Mutating a minibinder against a HEPN domain-containing protein

The target is a HEPN domain-containing protein from Actinomycetota.

Target sequence: MYRLMVRTTNRKYVDRSDSRNLLKKALEARDTMHSELEKGNFNSAASNAVKCAINACNALTVAVSGEISSGKKHEDAAFLLAERVRGKDVKEAENIFRRIVGKKTDIDYGVKLARRGDAESLVRFADEFLGWVESRMPPEYR

Starting binder sequence: SKEEKIEEILEEFLEEVIKILEFIIEFLSRPGGKNPKKRKEFLAFQRGEFKIVFDDFIEDLLAV

Here is the predicted structure of the unmutated complex.
Amino acid sequence: MYRLMVRTTNRKYVDRSDSRNLLKKALEARDTMHSELEKGNFNSAASNAVKCAINACNALTVAVSGEISSGKKHEDAAFLLAERVRGKDVKEAENIFRRIVGKKTDIDYGVKLARRGDAESLVRFADEFLGWVESRMPPEYR
Amino acid sequence: SKEEKIEEILEEFLEEVIKILEFIIEFLSRPGGKNPKKRKEFLAFQRGEFKIVFDDFIEDLLAV
Repeated sequence: MYRLMVRTTNRKYVDRSDSRNLLKKALEARDTMHSELEKGNFNSAASNAVKCAINACNALTVAVSGEISSGKKHEDAAFLLAERVRGKDVKEAENIFRRIVGKKTDIDYGVKLARRGDAESLVRFADEFLGWVESRMPPEYR
Repeated sequence: SKEEKIEEILEEFLEEVIKILEFIIEFLSRPGGKNPKKRKEFLAFQRGEFKIVFDDFIEDLLAV
């Protein structure tokens, strides 16, 4: 019933206004992921979809709480997001984010090339996730 | 049973409200929480978060 709040050491404080820079990076990656997908550069499109999601997630957590994950794993960013943002839609957004960033290792270090379907899925999920982030962004940091 | 559903819905609501309150307490103890403008913006956001949680709670009760 009552739960003790547990604060991990995998986060750091930053100025909430830094959210604007992170959102700008997410939006640039969004434009690039679409451009690369149209060119048939599926590895680059996939990489930019992941970058879009990571910067979008960080933009939101910085905007709402002045916190950014400092751990080596993007699962820490997902945990921080779910901790600080309320509502039933947060679980779906967190699941989309985890699905996108779960592909990062294969994209960055795998020997196989991303196929069109792989890139298209990641771009769609990144667009959906960024759209949700923008909908929850405090208006002063849009 | 309906009673069990209502208890689960209430417990979920209270858990979410506690998260909001704990976050407010934490933020107000930070240097940024001492700044009147930053505090006002933060509390306005938390008010919106509570409205989302409360509306979800009411919708769940209506669906029982």

All structures and binding outcomes here come from computer prediction, and none has been measured in the laboratory.

The first design is F23H/E49K. In the binder's first helix, Phe23 rests against the target's Ser65 and Arg84. In its second helix, Glu49 lies against target Arg86, hydrogen-bonds to that residue's backbone and forms a salt bridge with Arg136. Predicted affinity falls sharply, and the starting sequence is kept. The variant cannot be placed reliably on the target, so its contacts are unknown. A lysine among arginines is plausibly repelled, but the more polar ring at 23 could also be responsible.

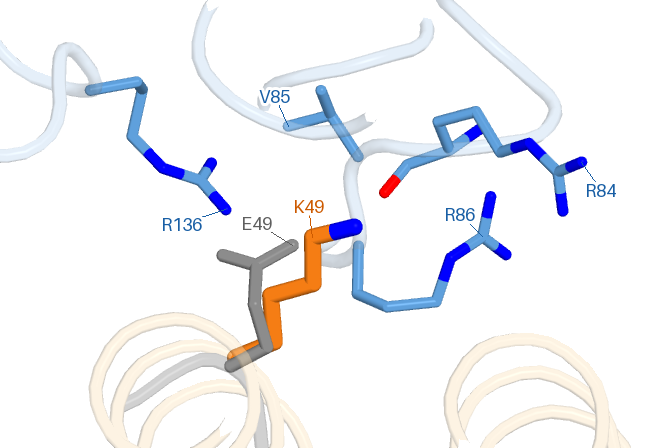
E49K, with the variant laid onto the earlier pose near Arg84, Val85, Arg86 and Arg136, shows the old side chain in gray, the new one in orange and target residues in blue. Only one of the repeated predictions is pictured each time, with dashes for its possible hydrogen bonds; the text goes by what most predictions agree on, which may be fewer bonds.

F27Y/F45Y adds a hydroxyl to each of two binder rings. Phe27, in the first helix, only grazes target Arg16, while Phe45, in the second, sits on Val64 and Pro138. Predicted affinity rises, making this the best design so far, and both mutations are carried forward. Tyr27 remains at the margin. Tyr45 keeps the hydrophobic packing and adds a hydrogen bond to the backbone of target Arg136, the likelier source of the gain.

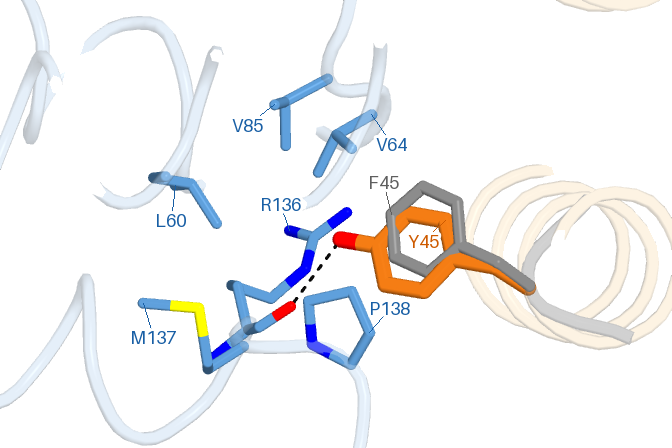
F45Y beside the target's Val64, Arg136 and Pro138.

Next comes K19G/R30Y. Binder Lys19 lies along target Arg86 despite their like charges. Arg30, in the loop between the binder's helices, touches the target's Tyr13, hydrogen-bonds to the Ser65 backbone and pairs with Glu67. The result is a fall in predicted affinity, and neither mutation is kept. Tyr30 still reaches Tyr13 and Glu67 but loses the salt bridge and backbone bond. Gly19 hardly meets Arg86, and binder Glu16 and Glu49 stop packing against that arginine too. Glycine may also loosen the helix, so either mutation could be costly.

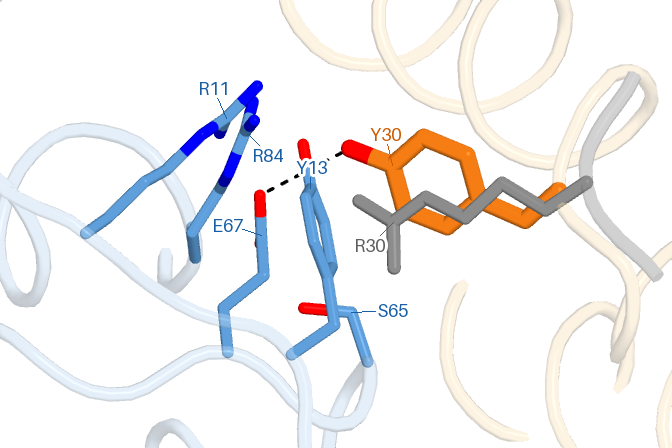
R30Y near the target's Tyr13, Ser65, Glu67 and Arg84.

E26D/Y45Q shortens Glu26, a first-helix salt-bridge partner of target Arg84, and replaces the Tyr45 ring that spans the target's Val64, Pro138 and Arg136 backbone. Predicted affinity falls steeply, so the pair is dropped. Asp26 retains the salt bridge. Gln45 still touches Val64 and Pro138 but makes no backbone bond, and a flexible polar chain probably covers this hydrophobic patch poorly, though the aspartate may contribute to the loss.

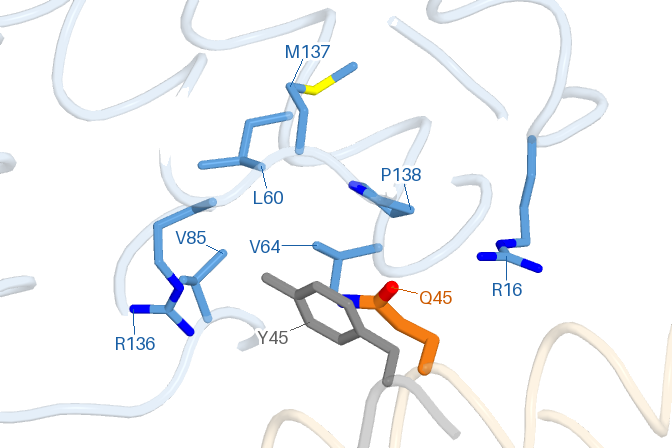
Y45Q with the target's Val64, Arg136 and Pro138 nearby.

Y45F removes just the hydroxyl through which binder Tyr45 bonds to the backbone of target Arg136. Predicted affinity falls, and the tyrosine stays. Phe45 packs against Val64 and Pro138 as before, so this single mutation points to the hydrogen bond as the tyrosine's advantage.

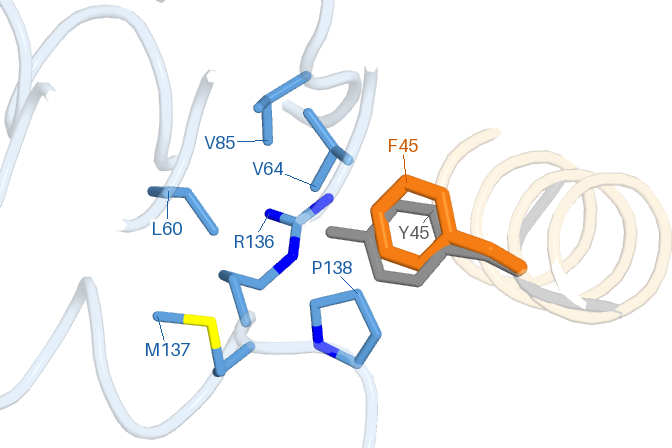
Y45F among the target's Leu60, Val64, Arg136 and Pro138.

In E16L, leucine replaces a glutamate in the binder's first helix that both lies against target Arg86 and pairs with its charge. There is a large fall in predicted affinity, and Glu16 is retained. Leu16 makes only glancing contact with the arginine. A hydrocarbon cannot replace the salt bridge, which may matter all the more with the binder's positive Lys19 close by.

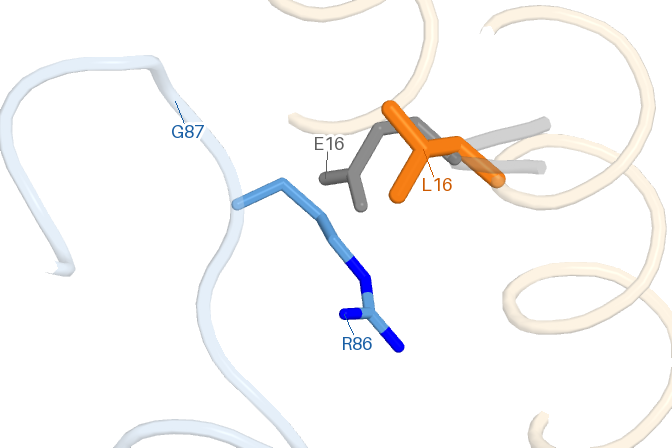
E16L next to the target's Arg86 and Gly87.

E49Q turns an acid into an amide where binder Glu49 meets the target's Arg86 backbone and forms a salt bridge with Arg136. Predicted affinity rises, and Gln49 joins the best design so far. It keeps the Arg86 contacts, holds Arg136 through a neutral hydrogen bond and gains a bond to the Arg84 backbone. An amide can donate as well as accept hydrogen bonds, which probably suits this exposed backbone better than a carboxylate does, even among so many arginines.

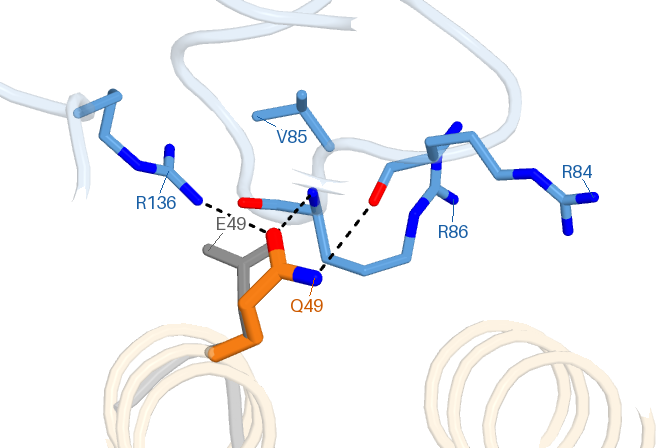
E49Q beside the target's Arg84, Val85, Arg86 and Arg136.

E26Q/V53T alters binder Glu26, which now bridges to target Arg7 as well as Arg84, and Val53, a second-helix residue just brushing Arg86 and Gly87. With this pair predicted affinity falls, and it is set aside. Gln26 hydrogen-bonds to Arg84 but cannot form salt bridges, while Thr53 stays peripheral. The lost charge is the more visible explanation, although threonine's effect is not separated from it.

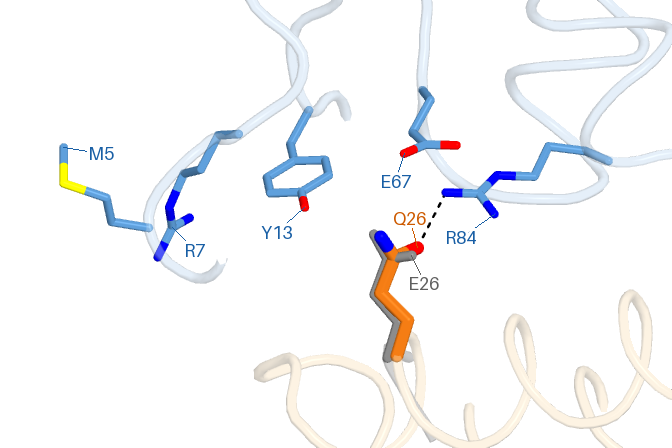
E26Q near the target's Arg7, Glu67 and Arg84.

E41D/D56K changes two acids in the binder's second helix. Glu41 sits against the like-charged target Glu140, and Asp56 touches Lys88 and hydrogen-bonds to its backbone. Predicted affinity falls, and the design is discarded. Asp41 has much the same contacts as before. Lys56 still touches Lys88 but loses the backbone bond, and binder Asp60 loses its salt bridge to that lysine. Placing a positive charge beside Lys88 may be the trouble.

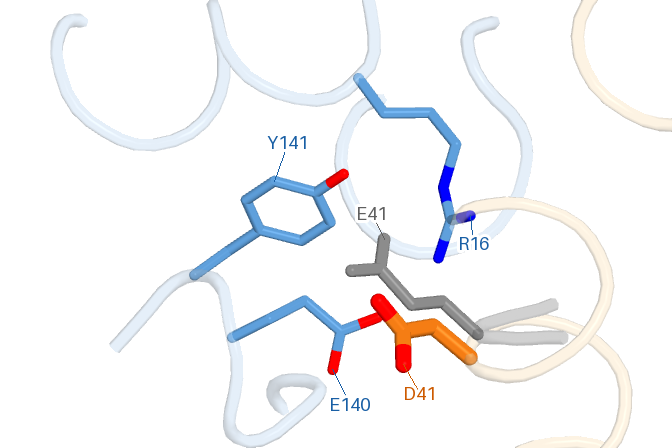
E41D with the target's Arg16, Glu140 and Tyr141.

E16D/D60W involves binder Glu16, on target Arg86, and Asp60, which pairs with Lys88 near the end of the second helix. Here predicted affinity falls, so neither mutation goes forward. Asp16 keeps the salt bridge but no longer packs against Arg86, and nor does binder Gln49. Trp60 leans on Lys88, whose charge is picked up by binder Glu59. The shorter acid may hold Arg86 less snugly, but the bulky tryptophan cannot be ruled out.

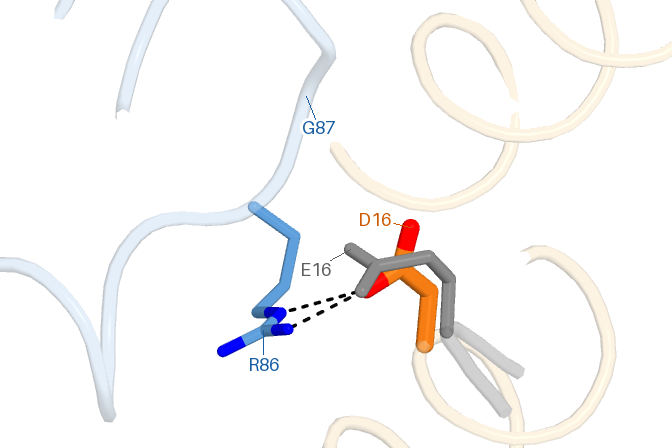
E16D beside the target's Arg86 and Gly87.

E41D on its own shortens the binder glutamate lying against target Glu140. Predicted affinity is essentially unchanged, and Glu41 remains. Asp41 no longer packs there, though the like charges are still close, and binder Ile52 comes against Arg136. This suggests that D56K was the main cost in the earlier pair.

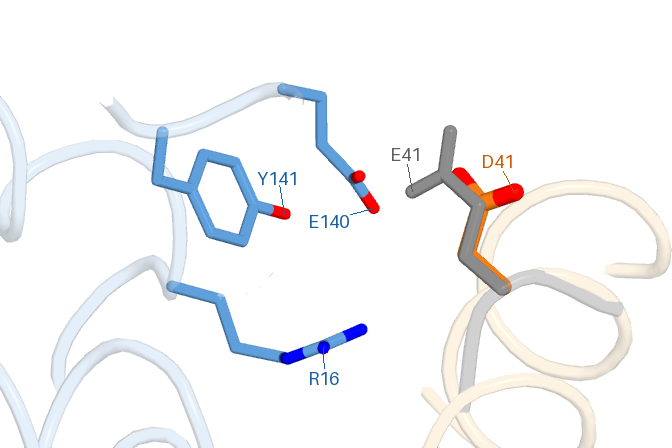
E41D near the target's Glu140, Tyr141 and Arg16.

E22V/Q49M puts nonpolar residues in place of first-helix Glu22, currently paired with target Arg3, and Gln49, which hydrogen-bonds to Arg136 and the backbone of Arg84 and Arg86. Predicted affinity falls a long way, and both are rejected. Val22 touches target Tyr2 instead, and Met49 lies on Val85 and Arg86 with none of the hydrogen bonds. Leaving those polar groups without a partner is a likely penalty, possibly compounded by the lost salt bridge at 22.

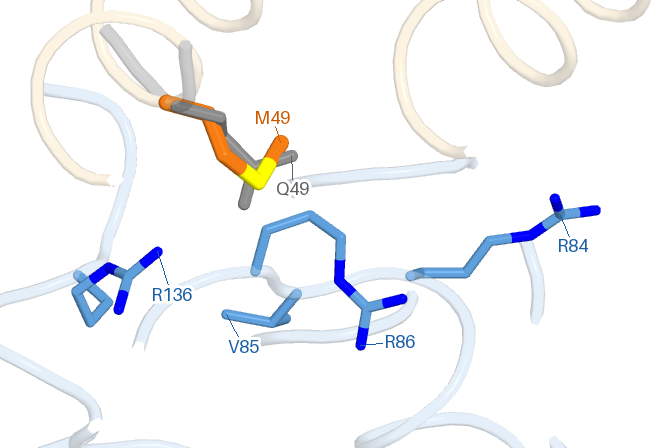
Q49M against the target's Arg84, Val85, Arg86 and Arg136.

F23L/D60G trims binder Phe23, which contacts the target's Val64, Ser65 and Arg84, and removes the Asp60 side chain that pairs with Lys88. Predicted affinity rises sharply, and this becomes the best design so far. Leu23 keeps Ser65 and Arg84, while Gly60 has no lasting contact. Elsewhere, binder Phe42 settles on target Arg16 and Gln46 bonds to the Val64 backbone. The smaller leucine may let the helices seat better, but neither mutation is tested alone.

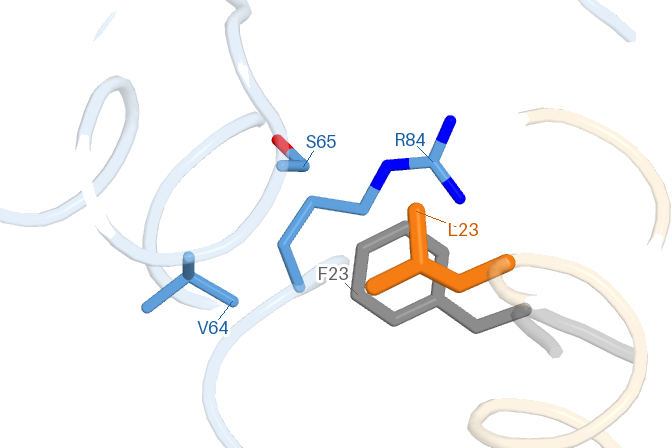
F23L beside the target's Val64, Ser65 and Arg84.

E22I/L23V introduces branched side chains at binder Glu22, now only skimming target Arg3, and Leu23, on Ser65 and Arg84. Predicted affinity holds about level, and the best design so far stands. Ile22 and Val23 both turn to Arg84, the former only faintly. Binder Tyr27 and Phe42 take over contact with Ser65, perhaps offsetting the loss of Arg30's salt bridge to target Glu67.

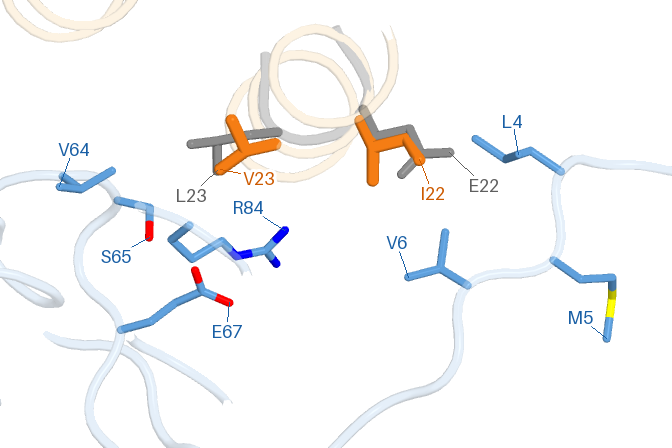
L23V and E22I near the target's Met5, Ser65, Glu67 and Arg84.

L14E places a charge in the binder's first helix, where Leu14 has no consistent contact with the target. Predicted affinity stays much the same, and the mutation is not adopted. Glu14 is equally out of reach, which probably explains the indifference.

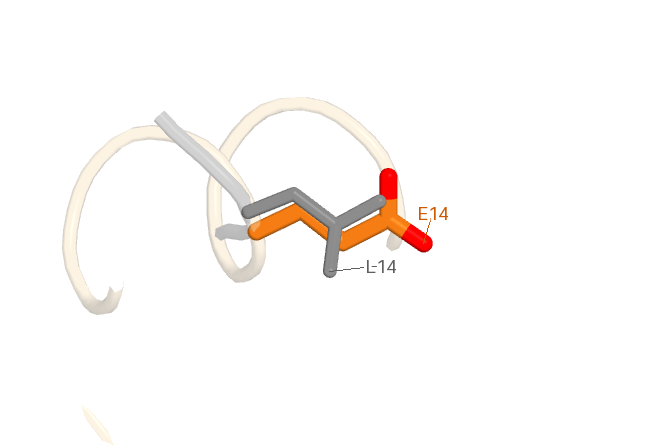
L14E, with no target residue close enough to draw.

D56W swaps in a large ring for binder Asp56, which touches target Lys88 and bonds to its backbone. There is no clear change in predicted affinity, so Asp56 stays. Trp56 loses the hydrogen bond but spreads over Gly87 and Lys88, and the broader packing may compensate.

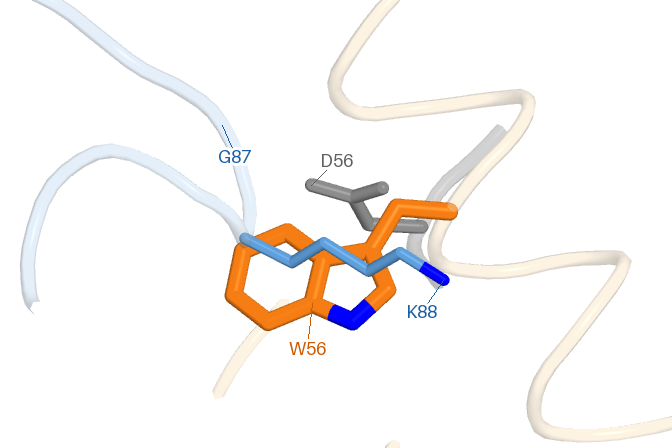
D56W alongside the target's Gly87 and Lys88.

E12L/E41K changes first-helix Glu12, which lies away from the interface, and reverses the charge of binder Glu41, near target Glu140. Predicted affinity is about where it was, and neither is kept. Leu12 finds no partner, and Lys41 only grazes Arg16 and Glu140. No salt bridge forms, so the like charges at this edge seem to have cost little.

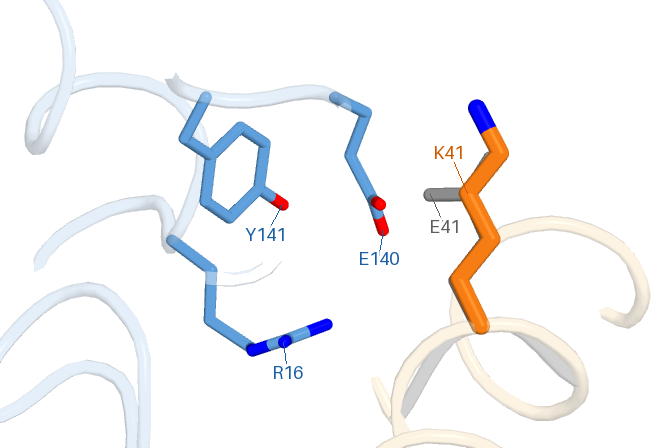
E41K near the target's Arg16, Glu140 and Tyr141.

F42Y/D56L modifies second-helix Phe42, resting on target Arg16, and Asp56, the binder's link to the Lys88 backbone. Predicted affinity falls markedly, and the pair is dropped. Tyr42 gains a hydrogen bond to the Val64 backbone, but binder Tyr45 loses its bond to Arg136 and Leu23 leaves Ser65. Leu56 loses steady contact altogether, unlike tryptophan. The new hydroxyl may displace a better arrangement, or the loss at Lys88 may dominate.

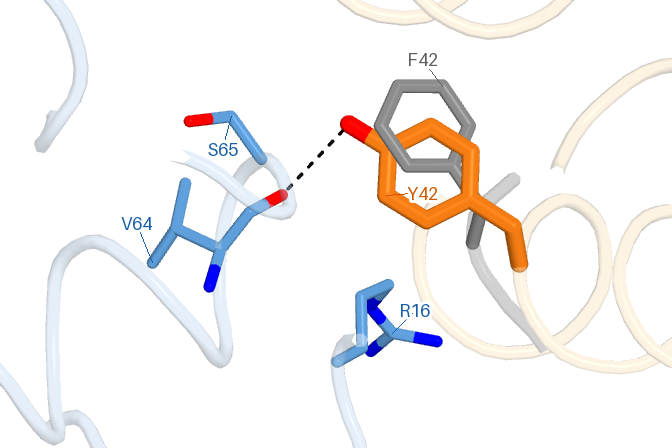
F42Y beside the target's Arg16, Val64 and Ser65.

E26A/R30Y removes the charges of binder Glu26, paired with target Arg7 and Arg84, and Arg30, which engages Tyr13, Glu67 and the Ser65 backbone. The fall in predicted affinity is large, and both original residues stay. Ala26 scarcely reaches Arg84, and Tyr30 keeps only Tyr13. Dismantling this network of complementary charges is the probable cause, though the cost cannot be divided between the two.

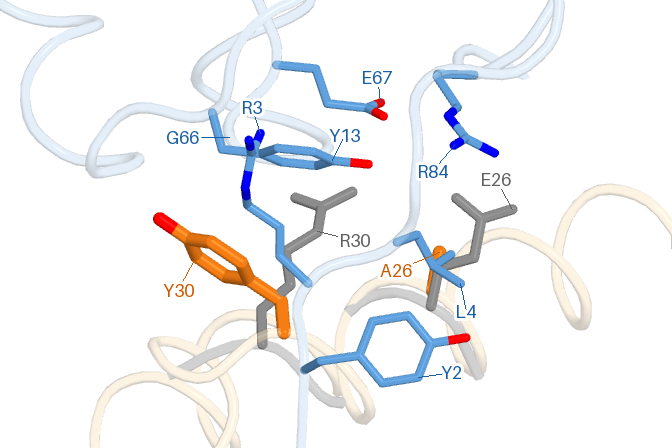
R30Y and E26A near the target's Tyr13, Glu67 and Arg84.

The best design overall carries F23L/F27Y/F45Y/E49Q/D60G. Its interface is modelled with confidence, and its predicted affinity is far above that of the start.

Final binder sequence: SKEEKIEEILEEFLEEVIKILELIIEYLSRPGGKNPKKRKEFLAYQRGQFKIVFDDFIEGLLAV

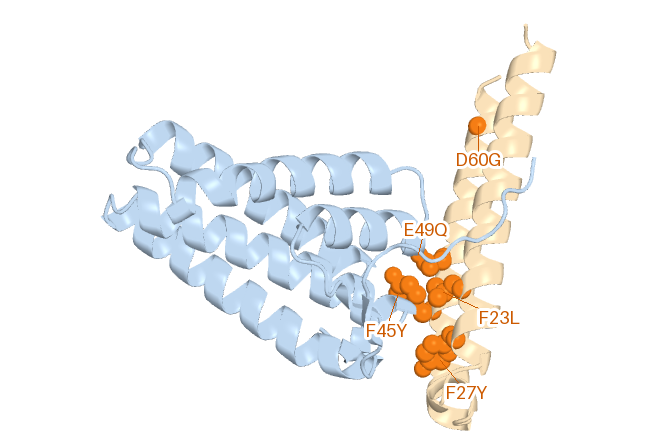
The final complex, with the target in pale blue, the binder in pale orange and side chains that differ from the start as orange spheres.

Against this target, the predictions favor a binder that engages the stretch from Arg84 to Lys88 through both its side chains and its backbone. The clearest preferences, each supported by a single mutation, are glutamate at binder position 16 for target Arg86, glutamine at 49 for the Arg84 and Arg86 backbone, and tyrosine at 45 to cover Val64 and Pro138 while bonding to the Arg136 backbone. Paired mutations give weaker support to a modest aliphatic residue at 23, an acid at 26 facing target Arg7 and Arg84, and arginine at 30 near Ser65 and Glu67. Position 56 accepts aspartate or tryptophan, both of which stay on target Lys88. Binder positions 12, 14 and 41 appear tolerant, and the salt bridge from 60 is dispensable.

The predictions argue against leucine at 16 and against losing the tyrosine hydroxyl at 45. With less certainty, they also disfavor lysine at 49 or 56, where it faces the target's positive charges, methionine at 49, and removal of the charge at 26.